This site asks a binder to do several things at once. Its center is an exposed strand, whose backbone can pair with a strand from the partner. Around that strand sit lysines and arginines that want negative charge, while a helix nearby offers acids, a tryptophan and patches of small alanines. A good binder has to satisfy the charges without giving up the close fit.

The target belongs to the Spx/MgsR family of transcriptional regulators and comes from Gammaproteobacteria; the sequence may be one domain of the protein.

Target sequence: MTITLYGISNCDTVRKARRWLDDEGIDYRFHDFRQDGLEEALVKKWLSSQDWDKVINRRSTSWKALSVQERESMDAQKAAAAALASPTLIKRPVLESEGVLAFGFSESRYAALLK

The binder is a nanobody, a single antibody domain that grips mainly with three loops, CDR1 to CDR3.

Starting nanobody: EVQLVESGGGLVQPGGSLRLSCTTSTSSFSLYVMGWYRQAPGKQRELVASIKPNGGAYYADSMKGRFTISRDNARNTVFLEMNNLTTEDTAVYYCNAFPLRSVDPFDDYWGQGTQVTVSS

Predicted structure:
Amino acid sequence: MTITLYGISNCDTVRKARRWLDDEGIDYRFHDFRQDGLEEALVKKWLSSQDWDKVINRRSTSWKALSVQERESMDAQKAAAAALASPTLIKRPVLESEGVLAFGFSESRYAALLK
Amino acid sequence: EVQLVESGGGLVQPGGSLRLSCTTSTSSFSLYVMGWYRQAPGKQRELVASIKPNGGAYYADSMKGRFTISRDNARNTVFLEMNNLTTEDTAVYYCNAFPLRSVDPFDDYWGQGTQVTVSS
């Protein structure tokens, strides 16, 4: 069973999540969107299992950089394209494991999911 | 929408025991991680225990093996058995539920809470 944490290494919430995982002795693979890339199939998988607005951070600078028309017409397919062009649109970190998919970090949530 | 109803709280002497119950309104109970949190006055809400659909349980270190979480999937109910209670265990205890495939750490369901008071 593989635990994968996705994100961008210099992001505060990602650093907090990695520190917690390390401190708890939980083995995981880190996948950095900028260093390791972001595959279309992965983004589409996340968006097929979740409403797009649960995956996309509408408070991000990258969201605010979209045109009004792009934001108003957003759907799952357009969200996938937008995230591939600007990975910082994705709520971070993403935790994926057997049966688990979580966006963002909370110590209590990670403990409940992983321990 | 999932609604959670706690019961079993009350007044108990130090060293005593209580059993909390939480029943859910959803037929999809088996898709949820169930948990118990507590909040003492003026303190942050803290995780006490959680239990995955497969029965795998996690306990916060501060519970020191005194608490047991269990679930009855047929009755959509989660339990917390609390033993050797001390005054430090006085708090409102909340039932919590979230799906294994979470989309946001703040997108949980919560019960109204049940008061546990440990006093001689």
């Amino acid at each position: 069973m593989t635990i994968t944490l996705y994100g961008i290494s210099n992001c505060d919430t990602v650093r907090k999540a990695r520190r917690w995982l390390d401190d708890e002795g939980i083995d995981y693979r880190f996948h950095d969107f900028r260093q390791d890339g972001l595959e279309e199939a992965l983004v589409k998988k996340w968006l097929s299992s979740q409403d797009w607005d649960k995956v996309i951070n509408r408070r991000s600078t990258s969201w605010k950089a979209l045109s009004v028309q792009e934001r108003e017409s957003m759907d799952a397919q357009k969200a996938a394209a937008a995230a591939l062009a600007s990975p910082t649109l994705i709520k971070r970190p993403v935790l994926e494991s057997e049966g688990v998919l979580a966006f963002g970090f909370s110590e209590s949530r990670y403990a409940a999911l992983l321990k | 929408e999932v609604q959670l109803v706690e019961s079993g709280g009350g007044l108990v002497q130090p060293g005593g025991s209580l059993r909390l119950s939480c029943t859910t309104s959803t037929s999809s109970f088996s898709l949820y991680v169930m948990g118990w949190y507590r909040q003492a006055p003026g303190k942050q809400r803290e995780l006490v225990a959680s239990i995955k659909p497969n029965g795998g349980a996690y306990y916060a270190d501060s519970m020191k093996g005194r608490f047991t979480i269990s679930r009855d999937n047929a009755r959509n109910t989660v339990f917390l058995e609390m033993n050797n209670l001390t005054t430090e265990d006085t708090a409102v205890y909340y039932c919590n539920a979230f799906p294994l495939r979470s989309v946001d750490p703040f997108d949980d369901y919560w019960g109204q809470g049940t008061q546990v008071t440990v006093s001689s």

Everything I describe, structures and outcomes alike, is computed; nobody has measured binding here. Residues are numbered sequentially along each chain.

In the starting model, the binder's CDR3 does most of the work. L100 and S102 pair backbone to backbone with the target's L101. Three binder acids, D104, D107 and D108, form salt bridges with the target's K91, K54 and R109. F98 packs against the target's R109, A112 and L113, and CDR2's Y58 rests on A111 and K115. Each design below changes the best one so far, which I call the parent. Try guessing each result before you hear it.

We begin with P99N+D104N, both in CDR3. The binder's P99 makes no steady contact. D104 has a salt bridge to the target's K91, and its backbone hydrogen-bonds to R109. Together the mutations are predicted to be strongly beneficial, and both carry forward. N104 keeps the backbone bond but loses the salt bridge, while N99 only grazes R109. The whole pose shifts: the binder's V33 now packs on A112, and Y37 hydrogen-bonds to S108. The contacts don't say which mutation deserves the credit, or quite why the gain is so large.

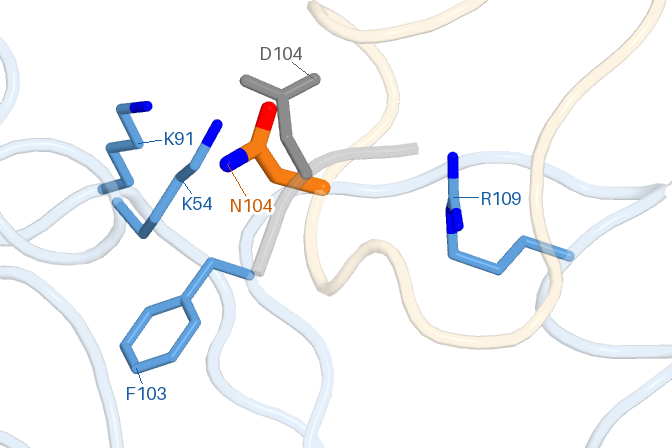
Close-up of D104N, with the old side chain in gray, the new one in orange, and the target's K54, K91, F103 and R109 in blue. The close-ups each come from a single predicted structure, whose polar contacts are dashed; the text follows the consensus of the predictions, so the two can differ.

Next is F106D, also in CDR3. In the parent, the binder's F106 lies against the target's K91. The predicted effect is positive, a plain gain, so D106 joins the parent. The aspartate forms a salt bridge with K91, and nearby the binder's S102 gains a hydrogen bond to R109. Opposite charges probably suit this lysine better than a greasy ring does.

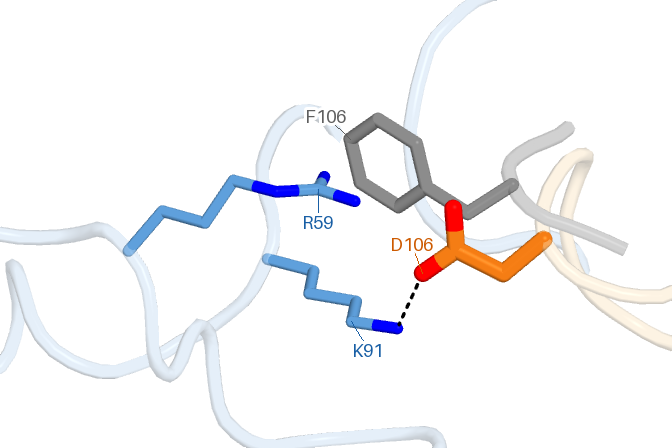
Close-up of F106D beside the target's R59 and K91.

Now F98W, at the start of CDR3. The binder's F98 packs on the target's S108 and R109. This mutation is predicted to be neutral, and the parent stays as it was. W98 still packs on R109, adds A112, and hydrogen-bonds to S108. In exchange, the binder's Y37 loses its own bond to S108, and Y58 no longer packs on K115. One aromatic ring seems able to stand in for another here, with gains and losses roughly cancelling.

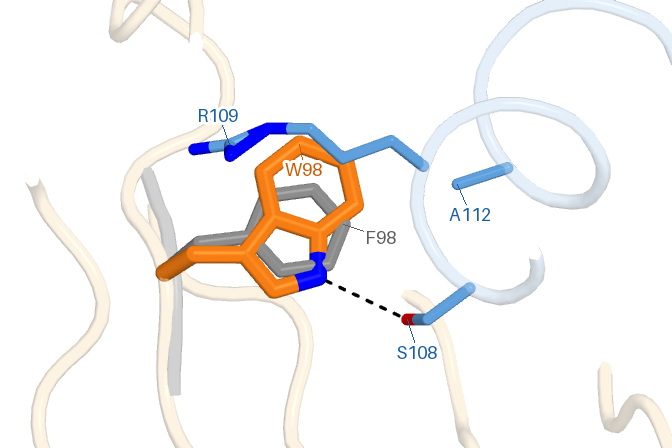
Close-up of F98W against the target's S108, R109 and A112.

We move to CDR2 for Y58M. The parent's Y58 is busy: it hydrogen-bonds to the target's W20 and E107, and packs on both of them as well as on A111 and K115. The calculation strongly disfavors the change, so Y58 stays. M58 touches only E107 and A111. Methionine is greasy enough to pack, but it has neither the ring nor the hydroxyl, which likely explains the loss.

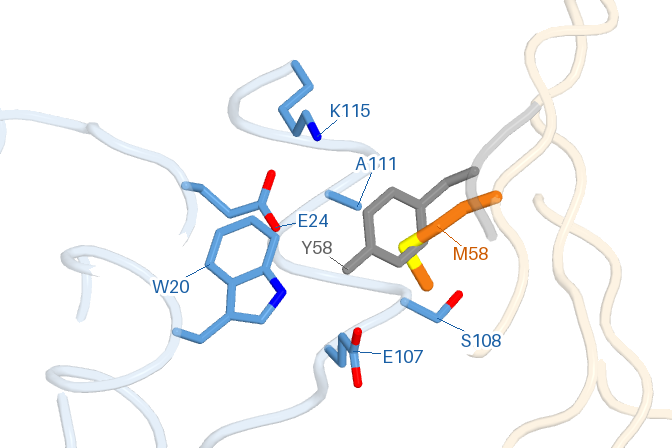
Close-up of Y58M near the target's W20, E24, E107, S108, A111 and K115.

Back in CDR3, N104R replaces one of the asparagines brought in earlier. The parent's N104 side chain hydrogen-bonds to the backbone of the target's K54 and packs on F103, while its own backbone bonds to R109. Predicted binding is weaker, and N104 is retained. R104 finds new partners, including the backbone of D53, but sits close to K91, and the binder's D106 loses its salt bridge with that lysine. Adding positive charge to a positive patch is the probable fault.

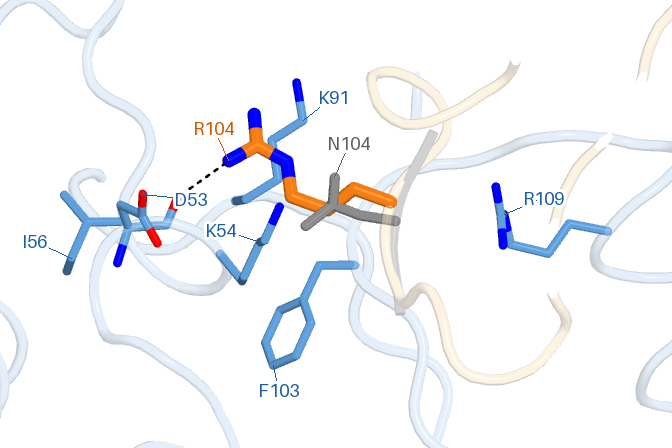
Close-up of N104R among the target's D53, K54, I56, K91, F103 and R109.

The following design pairs Y58N in CDR2 with V103T in CDR3. We have met Y58's contacts. The binder's V103 packs on the target's Q50 and F103, and pairs backbone to backbone with F103. The combination is predicted to be highly deleterious, and the parent is unchanged. The model is too uncertain to say what either new residue touches. Asparagine lacks tyrosine's ring, which may matter, but the two effects can't be separated.

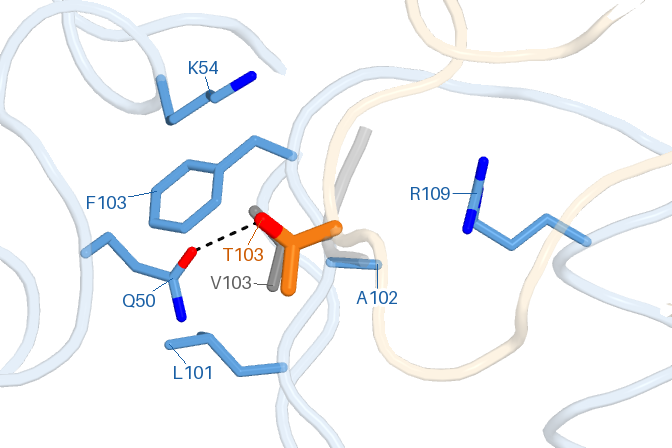
Close-up of V103T by the target's Q50, K54, L101, A102, F103 and R109.

V103R+D108L changes two CDR3 positions. V103 has the contacts just described, and the binder's D108 holds a salt bridge with the target's R109. Predicted binding is much weaker, and neither mutation is kept. Neither new side chain makes a steady contact, and N104 loses its grip on both F103 and the backbone of K54. Leucine cannot replace an acid's charge, and arginine brings more positive charge to a basic surface; either could contribute, and the design doesn't tell us how much.

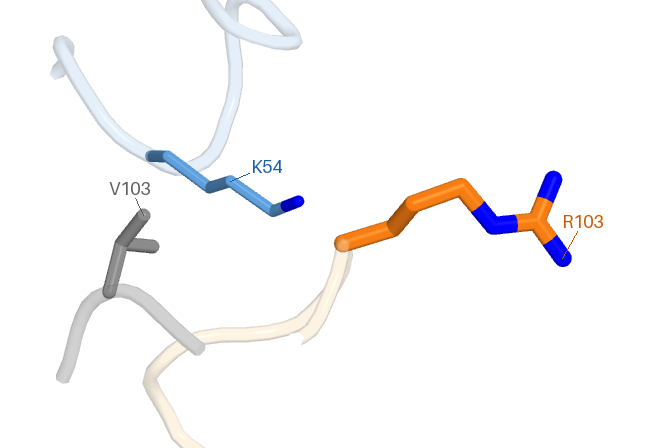
Close-up of V103R near the target's K54, with the old binder laid onto the new pose.

P105F is another CDR3 mutation. The binder's P105 packs on the target's S106 and does little else. The predicted effect is negative, and proline remains. Yet F105 touches far more than proline did: A102, G104, F105, S106, R109 and Y110 on the target. Meanwhile S102 loses its side-chain bond to R109, N104 comes off F103, and D107 stops packing on K54. The large ring may buy its contacts at its neighbors' expense.

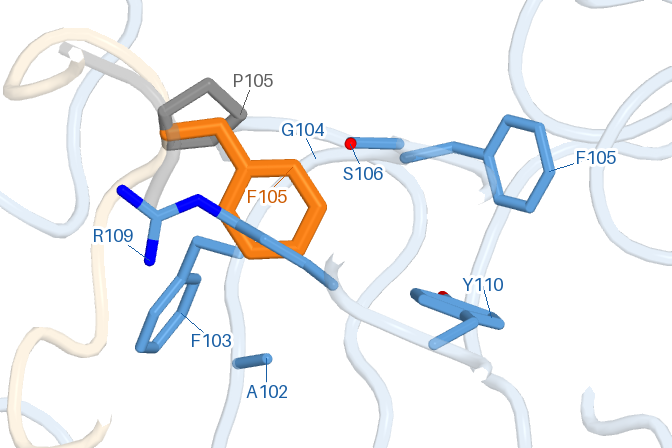
Close-up of P105F on the target's A102, F103, G104, F105, S106, R109 and Y110.

At position 98 again, we have F98M. The parent's phenylalanine packs on the target's S108 and R109. The mutation is strongly disfavored by the calculation, and F98 stays. M98 keeps R109 but drops S108, and the binder's S102 and N104 lose contacts to R109 and F103. Methionine is hydrophobic but not aromatic, and a flat ring may be what this spot rewards.

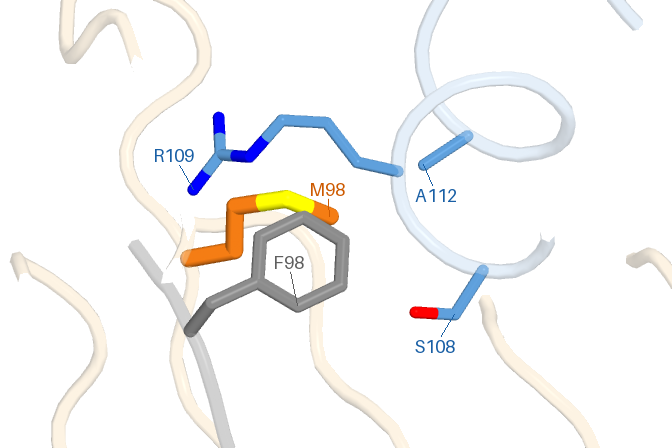
Close-up of F98M beside the target's S108, R109 and A112.

Y58R returns to CDR2, where the tyrosine bonds to the target's W20 and E107 and packs along W20, E107, A111 and K115. It is predicted to be severely deleterious, so the parent keeps its tyrosine. On paper, an arginine near the target's acids looks reasonable. The predicted pose is too unclear to show what R58 does, but charge alone apparently doesn't replace an aromatic residue that can also hydrogen-bond.

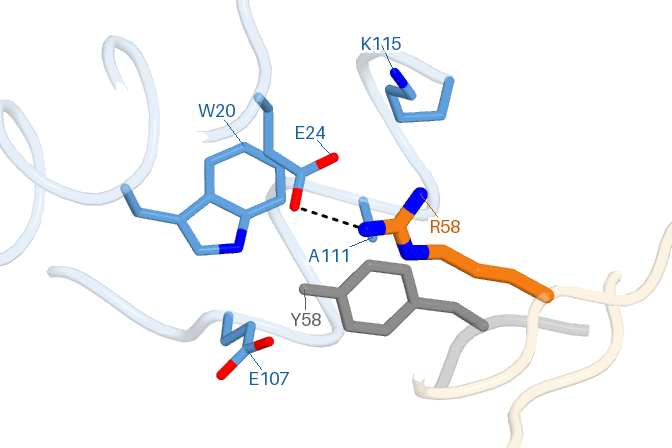
Close-up of Y58R around the target's W20, E24, E107, A111 and K115.

F98K puts a lysine where the binder's phenylalanine packs on the target's S108 and R109. Predicted binding falls sharply, and the parent carries on unaltered. No dependable contact can be read from the model. The likely problem is simple: a positive side chain has replaced a hydrophobic ring right beside the target's arginine.

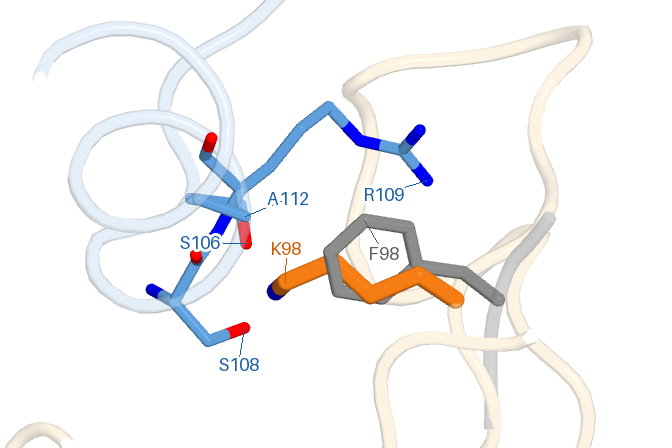
Close-up of F98K, laid onto the earlier design's pose, with the target's S106, S108, R109 and A112.

N104E takes position 104 the other way in charge. Recall that N104's side chain reaches the backbone of the target's K54 and packs on F103. The result is a plain loss: predicted binding is weaker, and asparagine stays. E104 does form a salt bridge with K91, and the binder's D106 gains one with R59. It gives up F103 and the bond to K54's backbone. The contacts alone don't settle why two new salt bridges fail to pay.

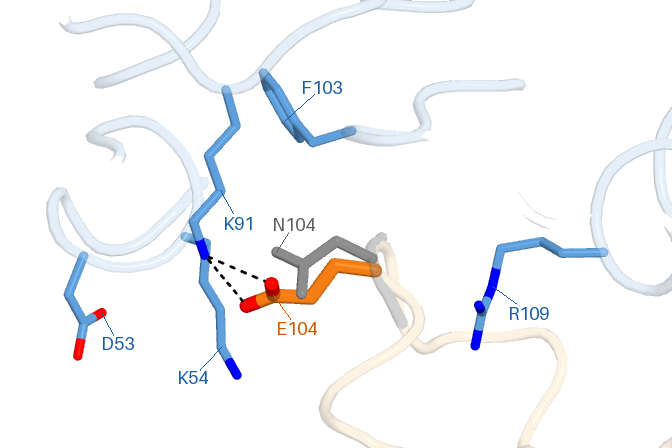
Close-up of N104E with the target's D53, K54, K91, F103 and R109.

Y58G removes the CDR2 side chain altogether, and with it everything that touches the target's W20, E107, A111 and K115. The calculation disfavors it heavily; the parent holds. There is no reliable pose to inspect. Glycine has no side chain to pack or hydrogen-bond, which is probably reason enough.

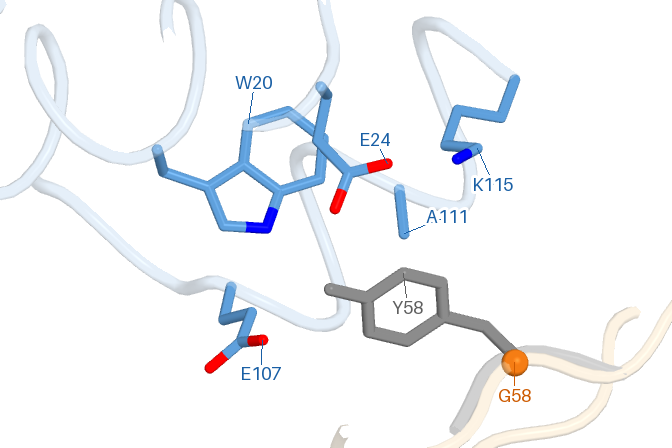
Close-up of Y58G, laid onto the earlier design's pose, with the target's W20, E24, E107, A111 and K115.

Y58F+V103F is a subtler pair. Phenylalanine keeps tyrosine's ring at 58 but drops the hydroxyl; at 103, it enlarges a valine that packs on the target's Q50 and F103. Together they are predicted to be strongly deleterious, and both are left behind. F58 still packs on W20, E107, A111 and K115, but its hydrogen bonds are gone. F103 on the binder keeps its backbone pairing and reaches L101 and A102, while N104 loses two contacts. A missing hydroxyl and excess bulk are both plausible causes, and nothing here separates them.

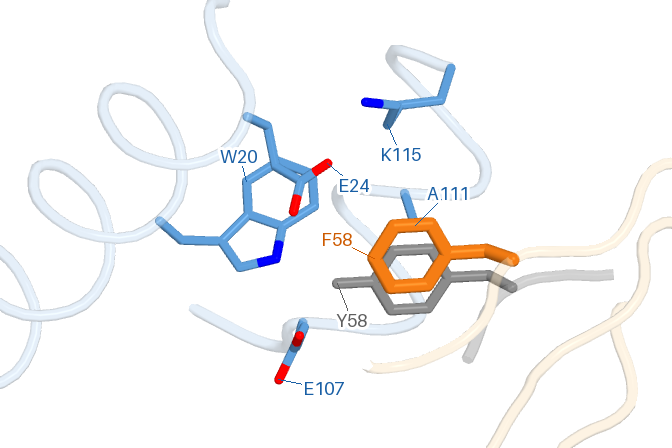
Close-up of Y58F with the target's W20, E24, E107, A111 and K115.

V103D+P105V again touches two CDR3 positions. V103 packs on the target's Q50 and F103, with backbone pairing to F103; P105 packs on S106. Predicted binding is far weaker, and the parent remains. D103 keeps the backbone pairing and hydrogen-bonds to Q50, but no longer packs on F103. V105 pairs with F103's backbone and packs on G104 and F105. One guess is that a charged aspartate suits this greasy contact poorly, though the pair alone can't prove it.

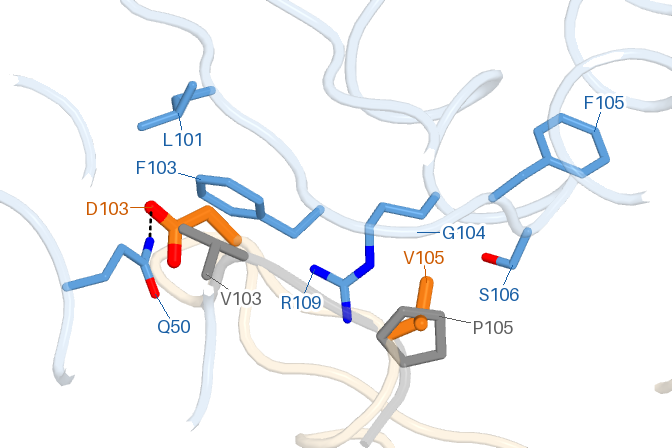
Close-up of V103D+P105V by the target's Q50, L101, F103, G104, F105, S106 and R109.

N104Q lengthens the asparagine without charging it. The old side chain bonds to the backbone of the target's K54 and packs on F103. The outcome is predicted to be neutral, so N104 stays. Q104 packs on K54 and hydrogen-bonds to K91, while the binder's D106 loses its salt bridge with that lysine. Notice that glutamine gives up the same two side-chain contacts as glutamate did, yet breaks even. That suggests the glutamate's charge, rather than those lost contacts, was the trouble.

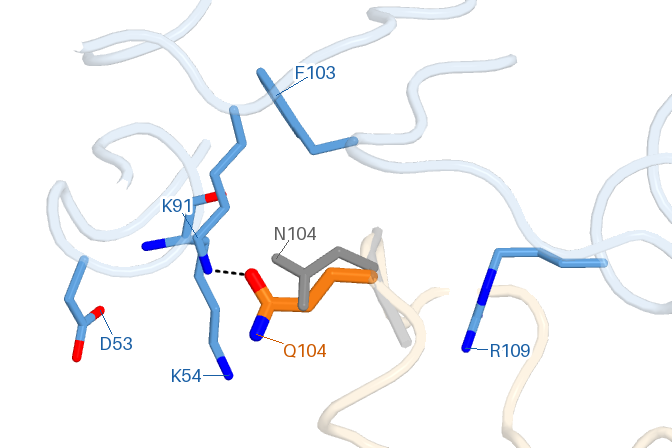
Close-up of N104Q among the target's D53, K54, K91, F103 and R109.

F98L+P105D joins two familiar CDR3 positions: F98, on the target's S108 and R109, and P105, on S106. The predicted effect is negative and large, and the parent doesn't change. Neither new residue has a trustworthy placement. Leucine, like methionine, is hydrophobic without being aromatic, which fits the earlier result at 98, but the aspartate may share the blame.

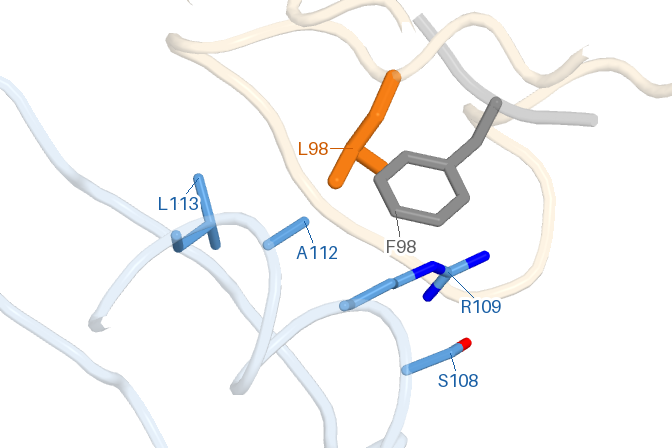
Close-up of F98L near the target's S108, R109, A112 and L113.

P105V now stands alone, replacing the proline that packs on the target's S106. It is predicted to be beneficial, a plain improvement, and V105 enters the parent. The valine pairs backbone to backbone with the target's F103 and packs on G104 and F105. Elsewhere, the binder's Y37 packs on S108 and bonds to its backbone, and Q44 hydrogen-bonds to K16. Valine is small and hydrophobic, and its backbone is likely freer than proline's to join a strand. This also clarifies the earlier pair: with V105 favored by itself, V103D becomes the likely source of that loss.

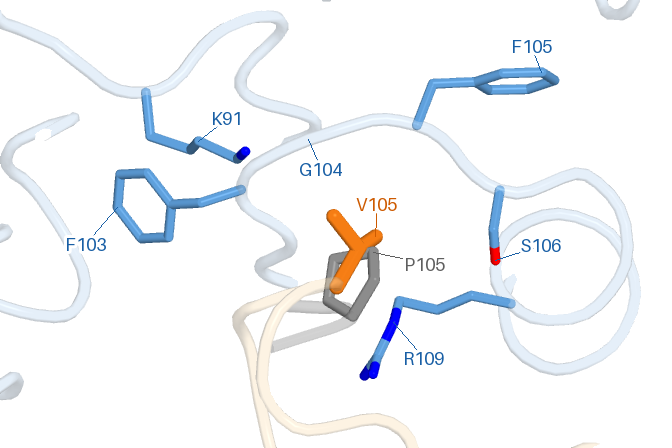
Close-up of P105V along the target's K91, F103, G104, F105, S106 and R109.

L100T+S102N changes two more CDR3 residues. The parent's L100 makes only slight contact with the target's A112, whereas S102 bonds to R109 through both its side chain and its backbone. The calculation strongly disfavors the pair, and the parent is kept. The pose is too uncertain to read new contacts. Losing S102's bonds to R109 could matter, but the pair doesn't isolate either mutation.

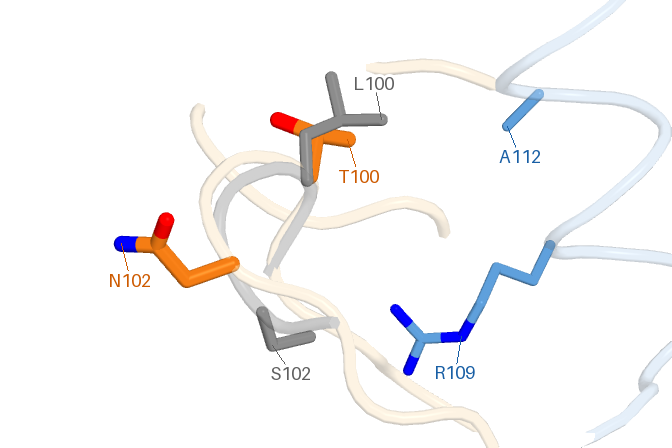
Close-up of L100T+S102N, laid onto the earlier design's pose, with the target's R109 and A112.

That completes the series. The overall best design carries P99N, D104N, P105V and F106D, and its predicted binding is much stronger than the starting nanobody's.

Best design: EVQLVESGGGLVQPGGSLRLSCTTSTSSFSLYVMGWYRQAPGKQRELVASIKPNGGAYYADSMKGRFTISRDNARNTVFLEMNNLTTEDTAVYYCNAFNLRSVNVDDDYWGQGTQVTVSS

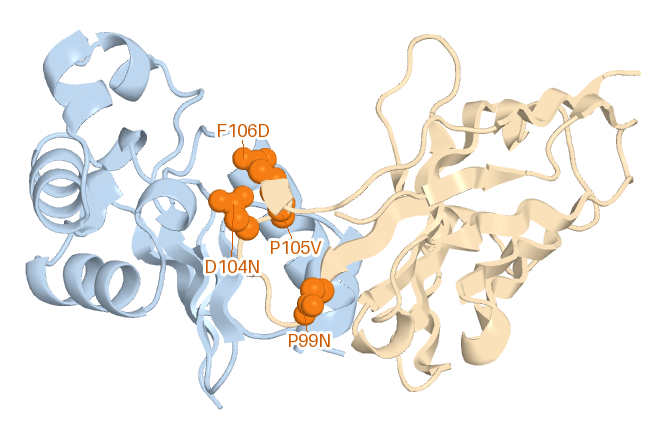
The whole final complex, with the target in pale blue, the binder in pale orange, and the side chains that differ from the start as orange spheres.

So what does this target seem to want? At position 58, the predictions favor tyrosine. It meets W20, E24, E107, A111 and K115 with a ring and hydrogen bonds, and every replacement does much worse. Methionine, arginine and glycine show this alone; asparagine and phenylalanine came with changes at 103, so the hydroxyl's own value stays open.

At 98, keep an aromatic residue against S108, R109 and A112. Tryptophan matches phenylalanine, while methionine and lysine lose badly; leucine also fails, but in company. At 104, the predictions favor a neutral, polar side chain: asparagine or glutamine, rather than arginine or glutamate. Aspartate was there at the start, but it left together with P99, so its cost is unproven.

Along the target's strand, valine looks best at 103 and 105. At 103, every alternative came paired with another mutation, though aspartate is fairly clearly implicated. At 105, valine beats proline, and phenylalanine shows that more contact isn't always better.

Negative charge pays where it faces a basic partner, as D106 does with K91 and R59. D107 with K54 and D108 with R109 look worth keeping on the same logic, although D107 was never changed and D108 only in a pair. S102's bonds to R109 deserve the same cautious respect.

What to avoid, then, is extra positive charge near K91 and R109, bulk at 105, and the assumption that any new salt bridge helps. N104E made one, and its predicted binding still got worse.